Minibinder edits against a DUF1016 N-terminal domain

The target is a bacterial DUF1016 N-terminal domain-containing protein; the binder is an 80-residue minibinder.

Target sequence: MKQLNKKYNDEDNMLVNDLRSIVSKARSKAFAAVNYSLVERNWRIGQRIVEEEQNGASRAEYGKHVIEVASAALTEEFGKGFSETNIRTFRKFFLIFNDLEIQQTLSAESNLPKHQTLSDESSLLPQKGQTQSAQSELRLLPWSHYERLIRVEDKKAREWYAKEAFEQGWSFRTLNRNINILYYERLLISWSI
Starting binder sequence: MFTEMGTLIDYYEGMIEDLKDPEVREQAKDLYKSLLSEFIENGGDSKEILEKAIEFYEIVKEEIDEEDIKFIEEKLKELQ

In silico complex, binder last:
């Protein structure tokens, strides 16, 4: 307990701690909601870029044009965050994570009523140090985690890091450092010996 | 901008418990809470948010390793 205990009796301290918890949970929930929306936005941008490239007959020059137009238009209207490099990242994100997990999560959200009252476990995003419910298989990481994960070239390693990051509630820092030290790859060596 | 600042805020949160000096750790916690509050309530692109992010770095700089320093400095450069 912090210096707050010296200023208040036990009943006042319990009240203040409860109020702090309410505010802290609301902040975490708001931050998680932003991260979820960024994941959906970037996945759908990537999806639309790939669809346009396919309509333009797989020519590399047309693909470059699509990226240039998207970057210029989105930057003009919405500002920073839509560089050509970022658009290519969203494209790569869609191509790599075009599996059931992302699609199922996005489908489930569009089918759910928006006014559902949610409990403390309403977040689909992992939280640090939390164990995930076995009943919820629709799981998303924050955008920063996916941005890091798409740079892991080995598919098995990437899938392992994604699974562990979600299950263990790894912060981006923890994920980034574990990838950098080749944590999964070291486990494989230990496992095979 | 908003994405990059959010990434840095998440990175800061993940390092706090690794700080060894209790006074630095407590200062970092307080500044993190202020930074997160400002980020959520003011839309993520204010000059005040960047100033707080820089202040956080200055508080922890002497206690973190070179991997942390490299990451944070690259993110701060992108945000300026």
């Amino acid at each position: 307990m912090k210096q707050l205990n010296k200023k208040y009796n036990d009943e006042d301290n319990m009240l203040v701690n409860d109020l702090r918890s309410i505010v802290s949970k609301a902040r975490s929930k708001a931050f998680a909601a932003v991260n979820y929306s960024l994941v959906e936005r970037n996945w759908r941008i990537g999806q639309r870029i790939v669809e346009e490239e396919q309509n333009g007959a797989s020519r590399a020059e047309y693909g470059k044009h699509v990226i240039e137009v998207a970057s210029a238009a989105l930057t003009e209207e919405f500002g920073k965050g839509f560089s050509e490099t970022n658009i290519r990242t969203f494209r790569k994100f869609f191509l790599i994570f075009n599996d059931l997990e992302i699609q199922q999560t996005l489908s489930a959200e569009s089918n759910l009523p928006k006014h559902q009252t949610l409990s403390d476990e309403s977040s689909l995003l992992p939280q640090k140090g939390q164990t995930q419910s076995a009943q919820s298989e629709l799981r998303l990481l924050p955008w920063s985690h996916y941005e890091r994960l798409i740079r892991v070239e080995d598919k098995k390693a990437r899938e392992w890091y994604a699974k562990e990051a979600f299950e263990q509630g790894w912060s981006f820092r923890t994920l980034n450092r574990n990838i950098n030290i080749l944590y999964y790859e070291r486990l494989l060596i230990s496992w095979s010996i | 901008m908003f994405t990059e600042m959010g990434t840095l805020i998440d990175y800061y949160e993940g390092m706090i418990e690794d700080l060894k000096d209790p006074e630095v750790r407590e200062q970092a916690k307080d500044l993190y809470k202020s930074l997160l509050s400002e980020f959520i309530e003011n839309g993520g692109d204010s000059k005040e948010i960047l100033e707080k992010a820089i202040e956080f770095y200055e508080i922890v700089k002497e206690e973190i390793d070179e991997e942390d320093i490299k990451f944070i400095e690259e993110k701060l450069k992108e945000l300026q």

The site lies mostly on target helices. One patch is greasy, with Phe31, Val34, Leu38 and Trp143. Another is basic, with Arg173 and Arg177 beside Phe172. Polar Asn35 and Ser144 and acidic Glu147 also line the site. In the starting model, binder helix 1 runs along much of this surface, helix 2 covers Phe31, and Asp65, Glu67 and Asp68, in and just before helix 4, face the arginines.

All structures here are modelled, and whether an edit helps, hurts or leaves binding alone is likewise a computed verdict, not a measurement. Each mutant is compared with the parent sequence, meaning the best-ranked design so far.

1. Say whether Phe39Tyr raises binding. Result: It does, by prediction, and Tyr39 joins the parent sequence. Position 39 is on binder helix 2, where Phe39 packs against target Phe31. Tyr39 keeps that contact. The edit retains the aromatic ring and adds a polar hydroxyl, but the contacts alone don't explain the gain.

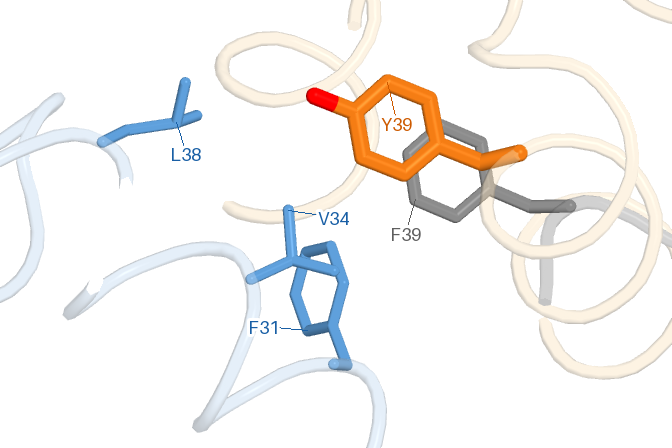
Close-up of Phe39Tyr with target Phe31, Val34 and Leu38; the old side chain is gray, the new one orange and the target's residues blue. Only one of the repeated predictions is pictured each time, with dashes for its possible hydrogen bonds; the text follows the consensus of the predictions, so the two can differ.

2. Would the binder bind better or worse after Asp68Pro and Phe71Leu together? Result: Far worse, by prediction; the parent sequence stands. Both sites are on binder helix 4. Asp68 forms salt bridges with target Arg173 and Arg177, and Pro68 makes no lasting contact. Leu71 still packs on Phe172, as Phe71 does. The binder also shifts, and Tyr11 and Met15 leave Arg173. Losing the negative charge beside two arginines is a likely cost, though the pair can't be separated.

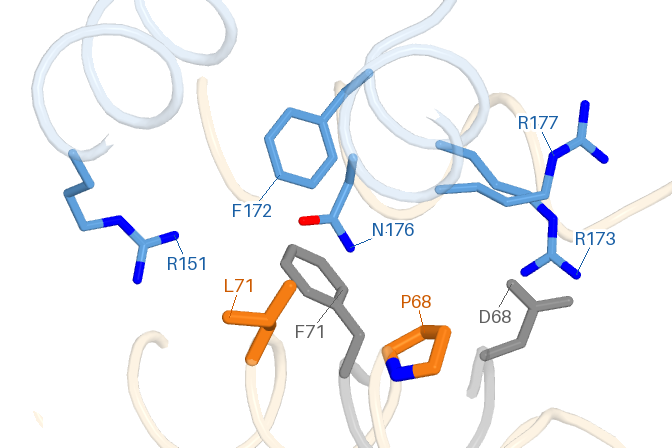
Close-up of Phe71Leu and Asp68Pro with target Arg151, Phe172, Arg173, Asn176 and Arg177.

3. Predict the outcome of Gly14Leu, Asp18Met and Asp68Glu on complex formation with the target. Result: Complex formation is predicted to be strongly disfavoured, so nothing carries forward. In the parent sequence, Gly14 on helix 1 lightly meets Ser171 and Arg173, Asp18 pairs with Arg173, and Asp68 pairs with Arg173 and Arg177. The mutant's placement is too uncertain for its contacts to be read. Met18 gives up a charge that suits Arg173, which may contribute, but three edits are entangled here.

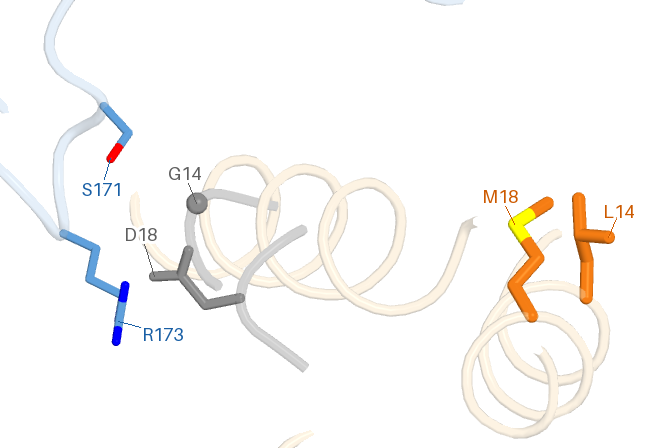
Close-up of Gly14Leu and Asp18Met, laid onto the parent's pose, with target Ser171 and Arg173.

4. Is it correct to say that the Gly6Asn, Leu36Ala variant outperforms the running best in binding the target? Result: Correct; it is predicted to outperform it, and both edits are kept. On helix 1, Gly6 only grazes Phe31, whereas Asn6 hydrogen-bonds to Asn35 and packs on Leu38. On helix 2, Leu36 covers Arg27 and Phe31, while the smaller Ala36 keeps only Phe31. Nearby, Thr7 gains a hydrogen bond to Glu147 and Asp10 one to Asn35. The new polar contacts plausibly outweigh the trimmed packing, but the edits' separate shares are unknown.

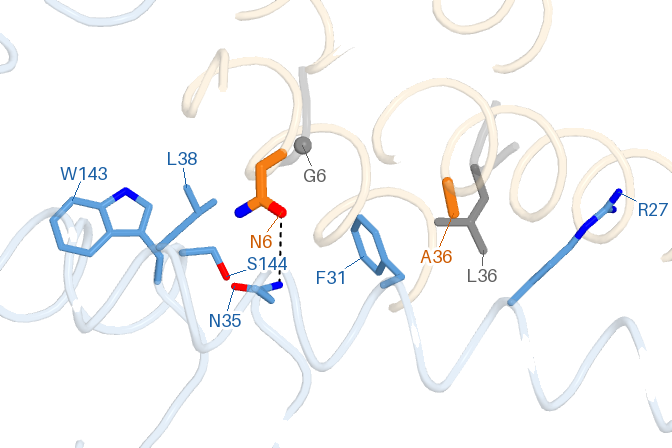
Close-up of Gly6Asn and Leu36Ala with target Arg27, Phe31, Asn35, Leu38, Trp143 and Ser144.

5. With Asn6Gly, Asp10Asn and Asp68Ile in place, would the binder hold onto the target more firmly? Result: No, far less firmly, according to the prediction; the parent sequence is unchanged. There, Asn6 bonds to Asn35 and packs on Leu38, Asp10 hydrogen-bonds to Asn35 and Ser144, and Asp68 pairs with both arginines. The mutant has no trustworthy placement, so its new contacts are unknown. Ile68 can't offer the arginines a charge, a plausible part of the loss, but no single edit can be blamed.

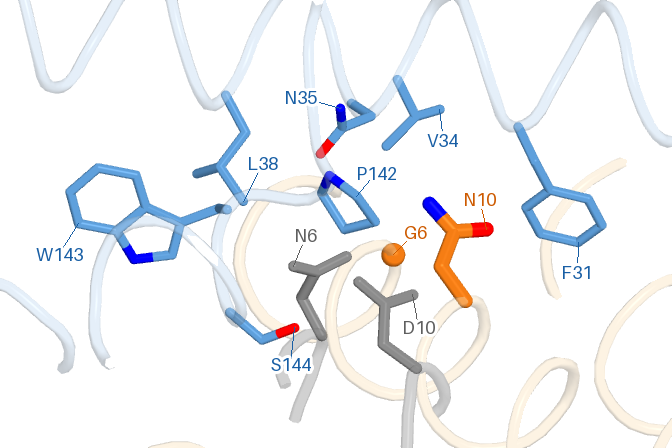
Close-up of Asp10Asn and Asn6Gly with target Phe31, Val34, Asn35, Leu38, Pro142, Trp143 and Ser144.

6. Does combining Thr7Ile, Asp10Asn and Asp45Ser compromise binding relative to the running best? Result: No, it's a predicted improvement, and all three edits enter the parent sequence. On helix 1, Ile7 gives up Thr7's hydrogen bond to Glu147 but packs on Glu147 as well as Ser144 and Phe172. Asn10 keeps Asp10's contacts with Asn35 and Ser144. In a loop, Ser45 still touches Lys80 but loses Asp45's salt bridge. Ile7's larger greasy surface may help; the edits weren't tested apart.

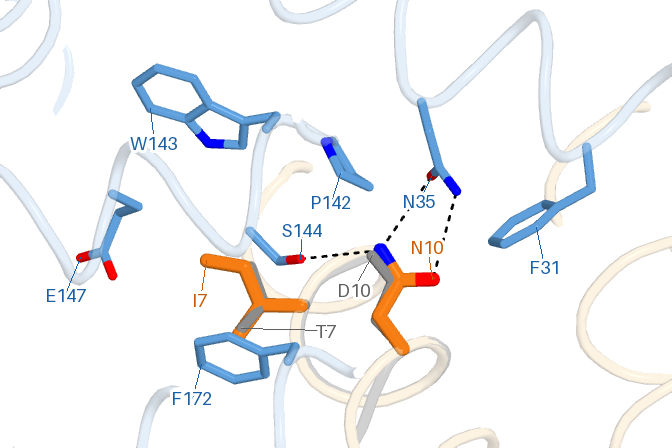
Close-up of Asp10Asn and Thr7Ile with target Phe31, Asn35, Pro142, Trp143, Ser144, Glu147 and Phe172.

7. Say whether Glu4Leu with Tyr11Glu raises binding. Result: It doesn't; the prediction is that binding drops a long way, and the parent sequence stays. On helix 1, Glu4 hydrogen-bonds to Asn86, while Leu4 finds no lasting partner. Tyr11 packs on Phe172 and Arg173. Glu11 still reaches both, adds Ser171 and hydrogen-bonds to the backbone of Phe172, yet the whole binder shifts and Thr3 leaves Trp143. Losing Tyr11's aromatic ring beside Phe172 may matter, but Leu4 could share the blame.

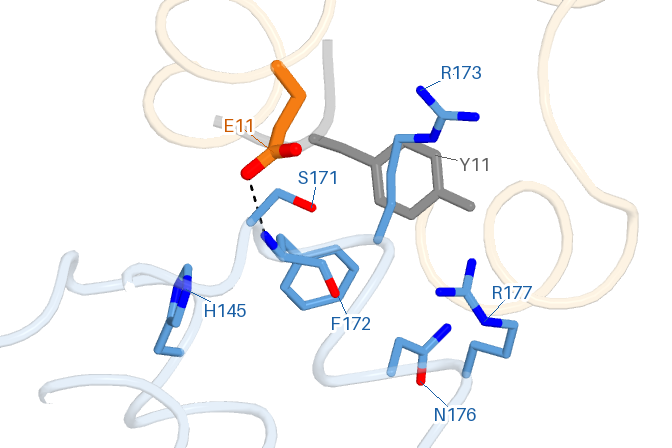
Close-up of Tyr11Glu with target His145, Ser171, Phe172, Arg173, Asn176 and Arg177.

8. Would the binder bind better or worse after Asn6Asp, Glu67Asp and Leu79Asn? Result: Worse, by prediction, and none is carried forward. Asp6 still packs on Leu38 but loses Asn6's hydrogen bond to Asn35. On helix 4, Glu67 forms a salt bridge with Arg177 and a hydrogen bond to Asn180; Asp67 holds neither. Leu79's faint touch on Lys80 also goes. Aspartate has the same charge as glutamate on a shorter side chain, so lost reach at 67 is a reasonable suspect among the three.

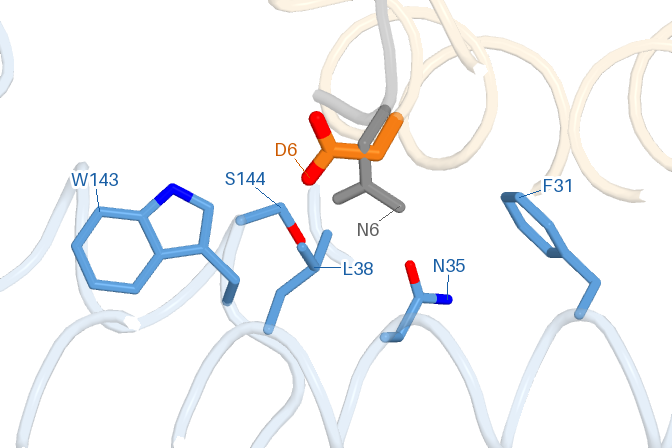
Close-up of Asn6Asp with target Phe31, Asn35, Leu38, Trp143 and Ser144.

9. Predict the outcome of Glu13Asp, Tyr39Leu and Leu79Gln on complex formation with the target. Result: Complex formation is predicted to be strongly disfavoured; the parent sequence holds. Tyr39 packs on Phe31 and Val34, but Leu39 keeps only Phe31. On helix 1, Glu13's slight touch on Ser171 becomes an equally slight one on Leu124, and Gln79 loses Lys80. Replacing an aromatic side chain with an aliphatic one at 39 may hurt, though the set doesn't isolate it.

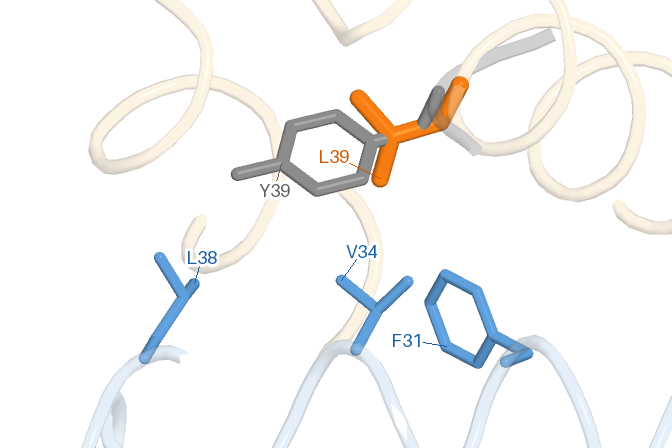
Close-up of Tyr39Leu with target Phe31, Val34 and Leu38.

10. Is it correct to say that the Ile9Thr, Ile40Val variant outperforms the running best in binding the target? Result: Incorrect; predicted performance is on par, and the parent sequence is retained. Thr9, on helix 1, still packs on Phe31 as Ile9 does. Val40, on helix 2, still covers Ala30 and Phe31. Lys33 loses its hydrogen bond to Ser24 without an evident penalty. The swaps are modest in size, which probably explains why the packing survives.

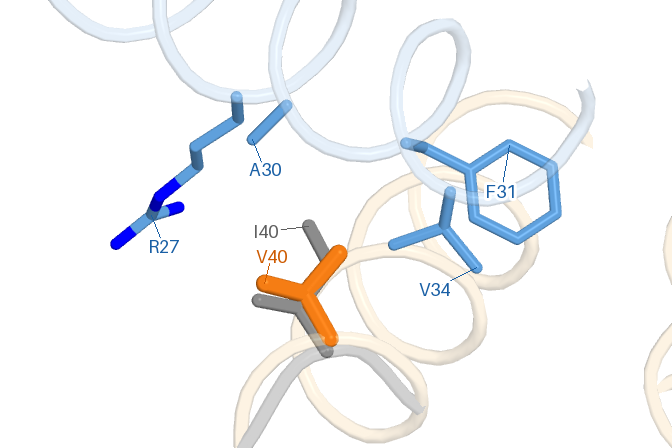
Close-up of Ile40Val with target Arg27, Ala30, Phe31 and Val34.

11. Given Glu4Asp and Gly14Gln, would the binder hold onto the target more firmly? Result: No, far less firmly in the model's estimate; neither edit is kept. Glu4 hydrogen-bonds to Asn86, whereas Asp4 loses that bond and sits near Glu147, a like charge. Gln14 gains packing on Ser171 and Arg173 and a hydrogen bond to Arg173's backbone. Even so, the binder shifts and Thr3 loses Trp143. Asp4's shorter side chain and like-charged neighbour may both count against it, but Gln14's bulk can't be ruled out.

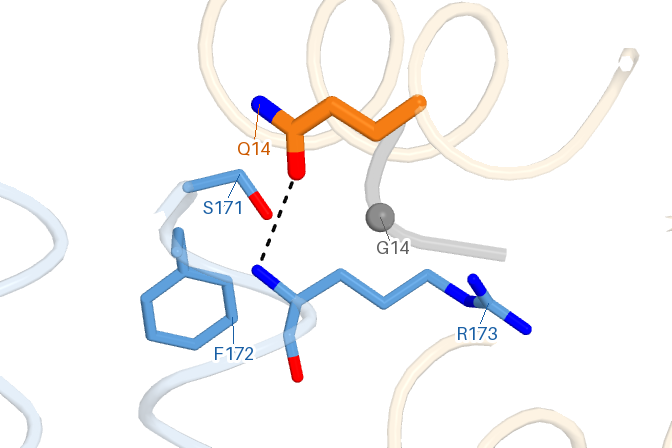
Close-up of Gly14Gln with target Ser171, Phe172 and Arg173.

12. Does Ile40Leu compromise binding relative to the running best? Result: No, it is predicted to match it, so the parent sequence remains. Leu40 packs on Ala30 and Phe31 just as Ile40 does, although Lys33 again loses Ser24. Leucine and isoleucine are equal in size and both greasy, a likely reason for the tie.

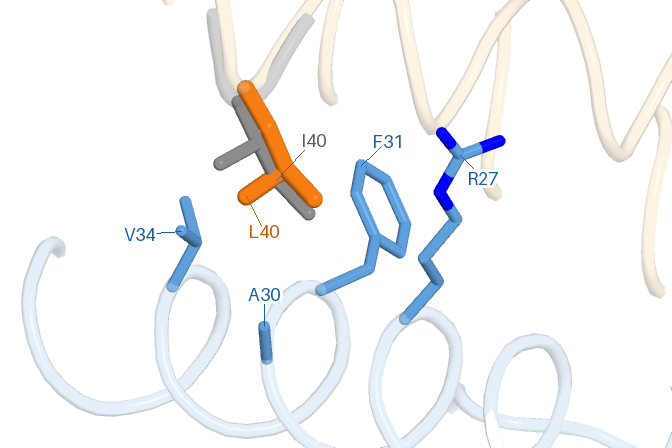
Close-up of Ile40Leu with target Arg27, Ala30, Phe31 and Val34.

13. Say whether Thr3Gln raises binding. Result: It doesn't; predicted binding is flat, and Thr3 stays. At the start of helix 1, Thr3 packs on Leu38 and Trp143. Gln3 instead hydrogen-bonds to Arg41 and packs on Phe90, while Ile7 picks up Trp143. Asn10 loses its packing on Ser144. The gains and losses seem to balance.

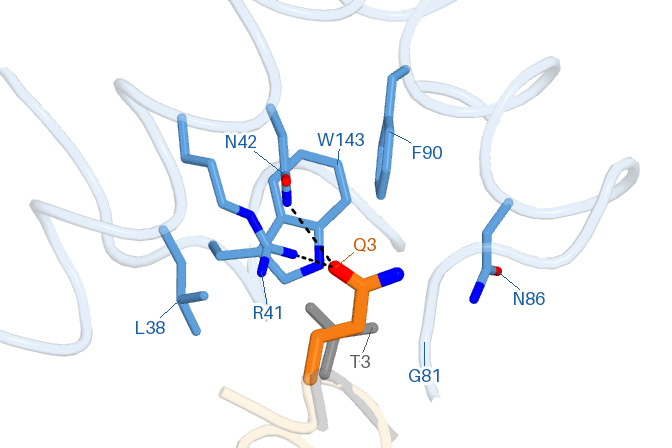
Close-up of Thr3Gln with target Leu38, Arg41, Asn42, Gly81, Asn86, Phe90 and Trp143.

14. Would the binder bind better or worse after Tyr11Lys? Result: Far worse, by prediction; Tyr11 is kept. Tyr11 packs on Phe172 and Arg173, but the mutant has no reliable placement to compare. This is a single edit, so the loss belongs to position 11. Lysine removes the aromatic ring and brings a positive charge towards Arg173, a probable clash of like charges.

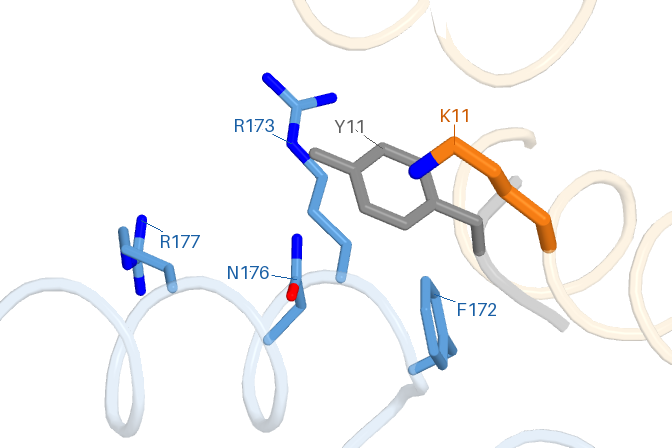
Close-up of Tyr11Lys with target Phe172, Arg173, Asn176 and Arg177.

15. Predict the outcome of Glu67Asp and Asp68Gln on complex formation with the target. Result: Complex formation is predicted to be strongly disfavoured, and the parent sequence is unchanged. Glu67 serves Arg177 and Asn180, and Asp68 pairs with Arg173 and Arg177. The model gives no dependable placement for the mutant. Gln68 is polar but uncharged, so weaker attraction to the arginines is a fair inference, with Asp67's shorter reach a possible partner in the loss.

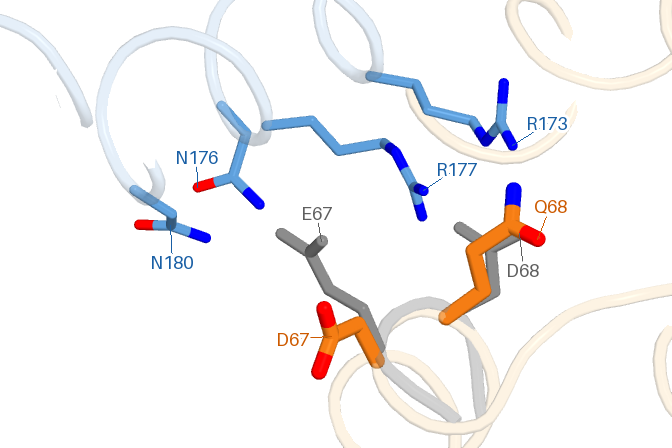
Close-up of Glu67Asp and Asp68Gln, laid onto the parent's pose, with target Arg173, Asn176, Arg177 and Asn180.

16. Is it correct to say that the Glu13Pro variant outperforms the running best in binding the target? Result: Incorrect; it is predicted to underperform badly, and Glu13 stays. Glu13 barely meets Ser171, and Pro13 has no steady contact, so lost contact hardly explains the drop. Proline fits poorly inside a helix, so damage to helix 1 itself is the likelier cause.

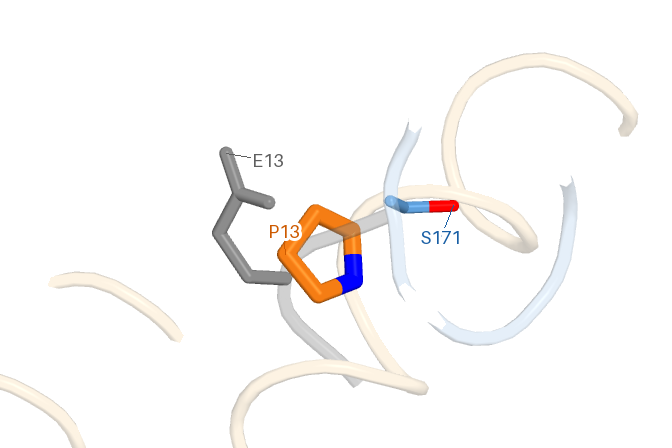
Close-up of Glu13Pro with target Ser171.

The best design overall is mutant 6, which carries Phe39Tyr, Gly6Asn, Leu36Ala, Thr7Ile, Asp10Asn and Asp45Ser. It is predicted to bind far better than the starting design.

Final binder sequence: MFTEMNILINYYEGMIEDLKDPEVREQAKDLYKSLASEYIENGGSSKEILEKAIEFYEIVKEEIDEEDIKFIEEKLKELQ

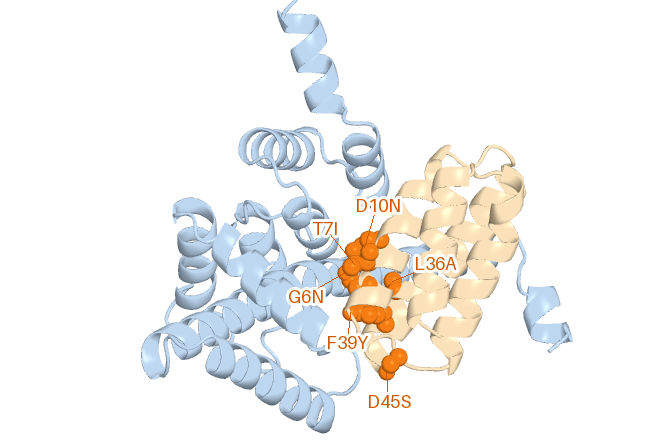
The whole final complex, with the target pale blue, the binder pale orange and the side chains that differ from the start shown as orange spheres.

What this target wants from a binder, as far as the predictions go, is an acidic face for its arginines and a greasy, partly polar face for the rest. Near Arg173 and Arg177, they favor keeping Asp18, Asp65, Glu67 and Asp68. Every mutant altered at 18, 67 or 68 ranks lower, though always with other edits alongside, and Asp65 was never tested. Tyr11 has firmer support: lysine there fails alone, and glutamate fails in a pair. An aromatic side chain beside Phe172 is the safer choice.

Around Phe31, position 39 favors tyrosine over phenylalanine, while position 40 accepts isoleucine, leucine or valine. Threonine at 9 is tolerated alongside Val40, and alanine at 36 appears in a winning pair. Asn6 and Asn10 suit the polar strip at Asn35 and Ser144, and Ile7 suits the neighbouring surface, though none was tested alone. Glu4 looks worth keeping for Asn86, with the same caution. Position 3 is forgiving, at least towards glutamine.

The predictions advise against proline within helix 1, positive charge at position 11 and uncharged replacements for Asp68. They also urge care with larger side chains at Gly14, since both mutants that carried one ranked far lower, in company with other edits.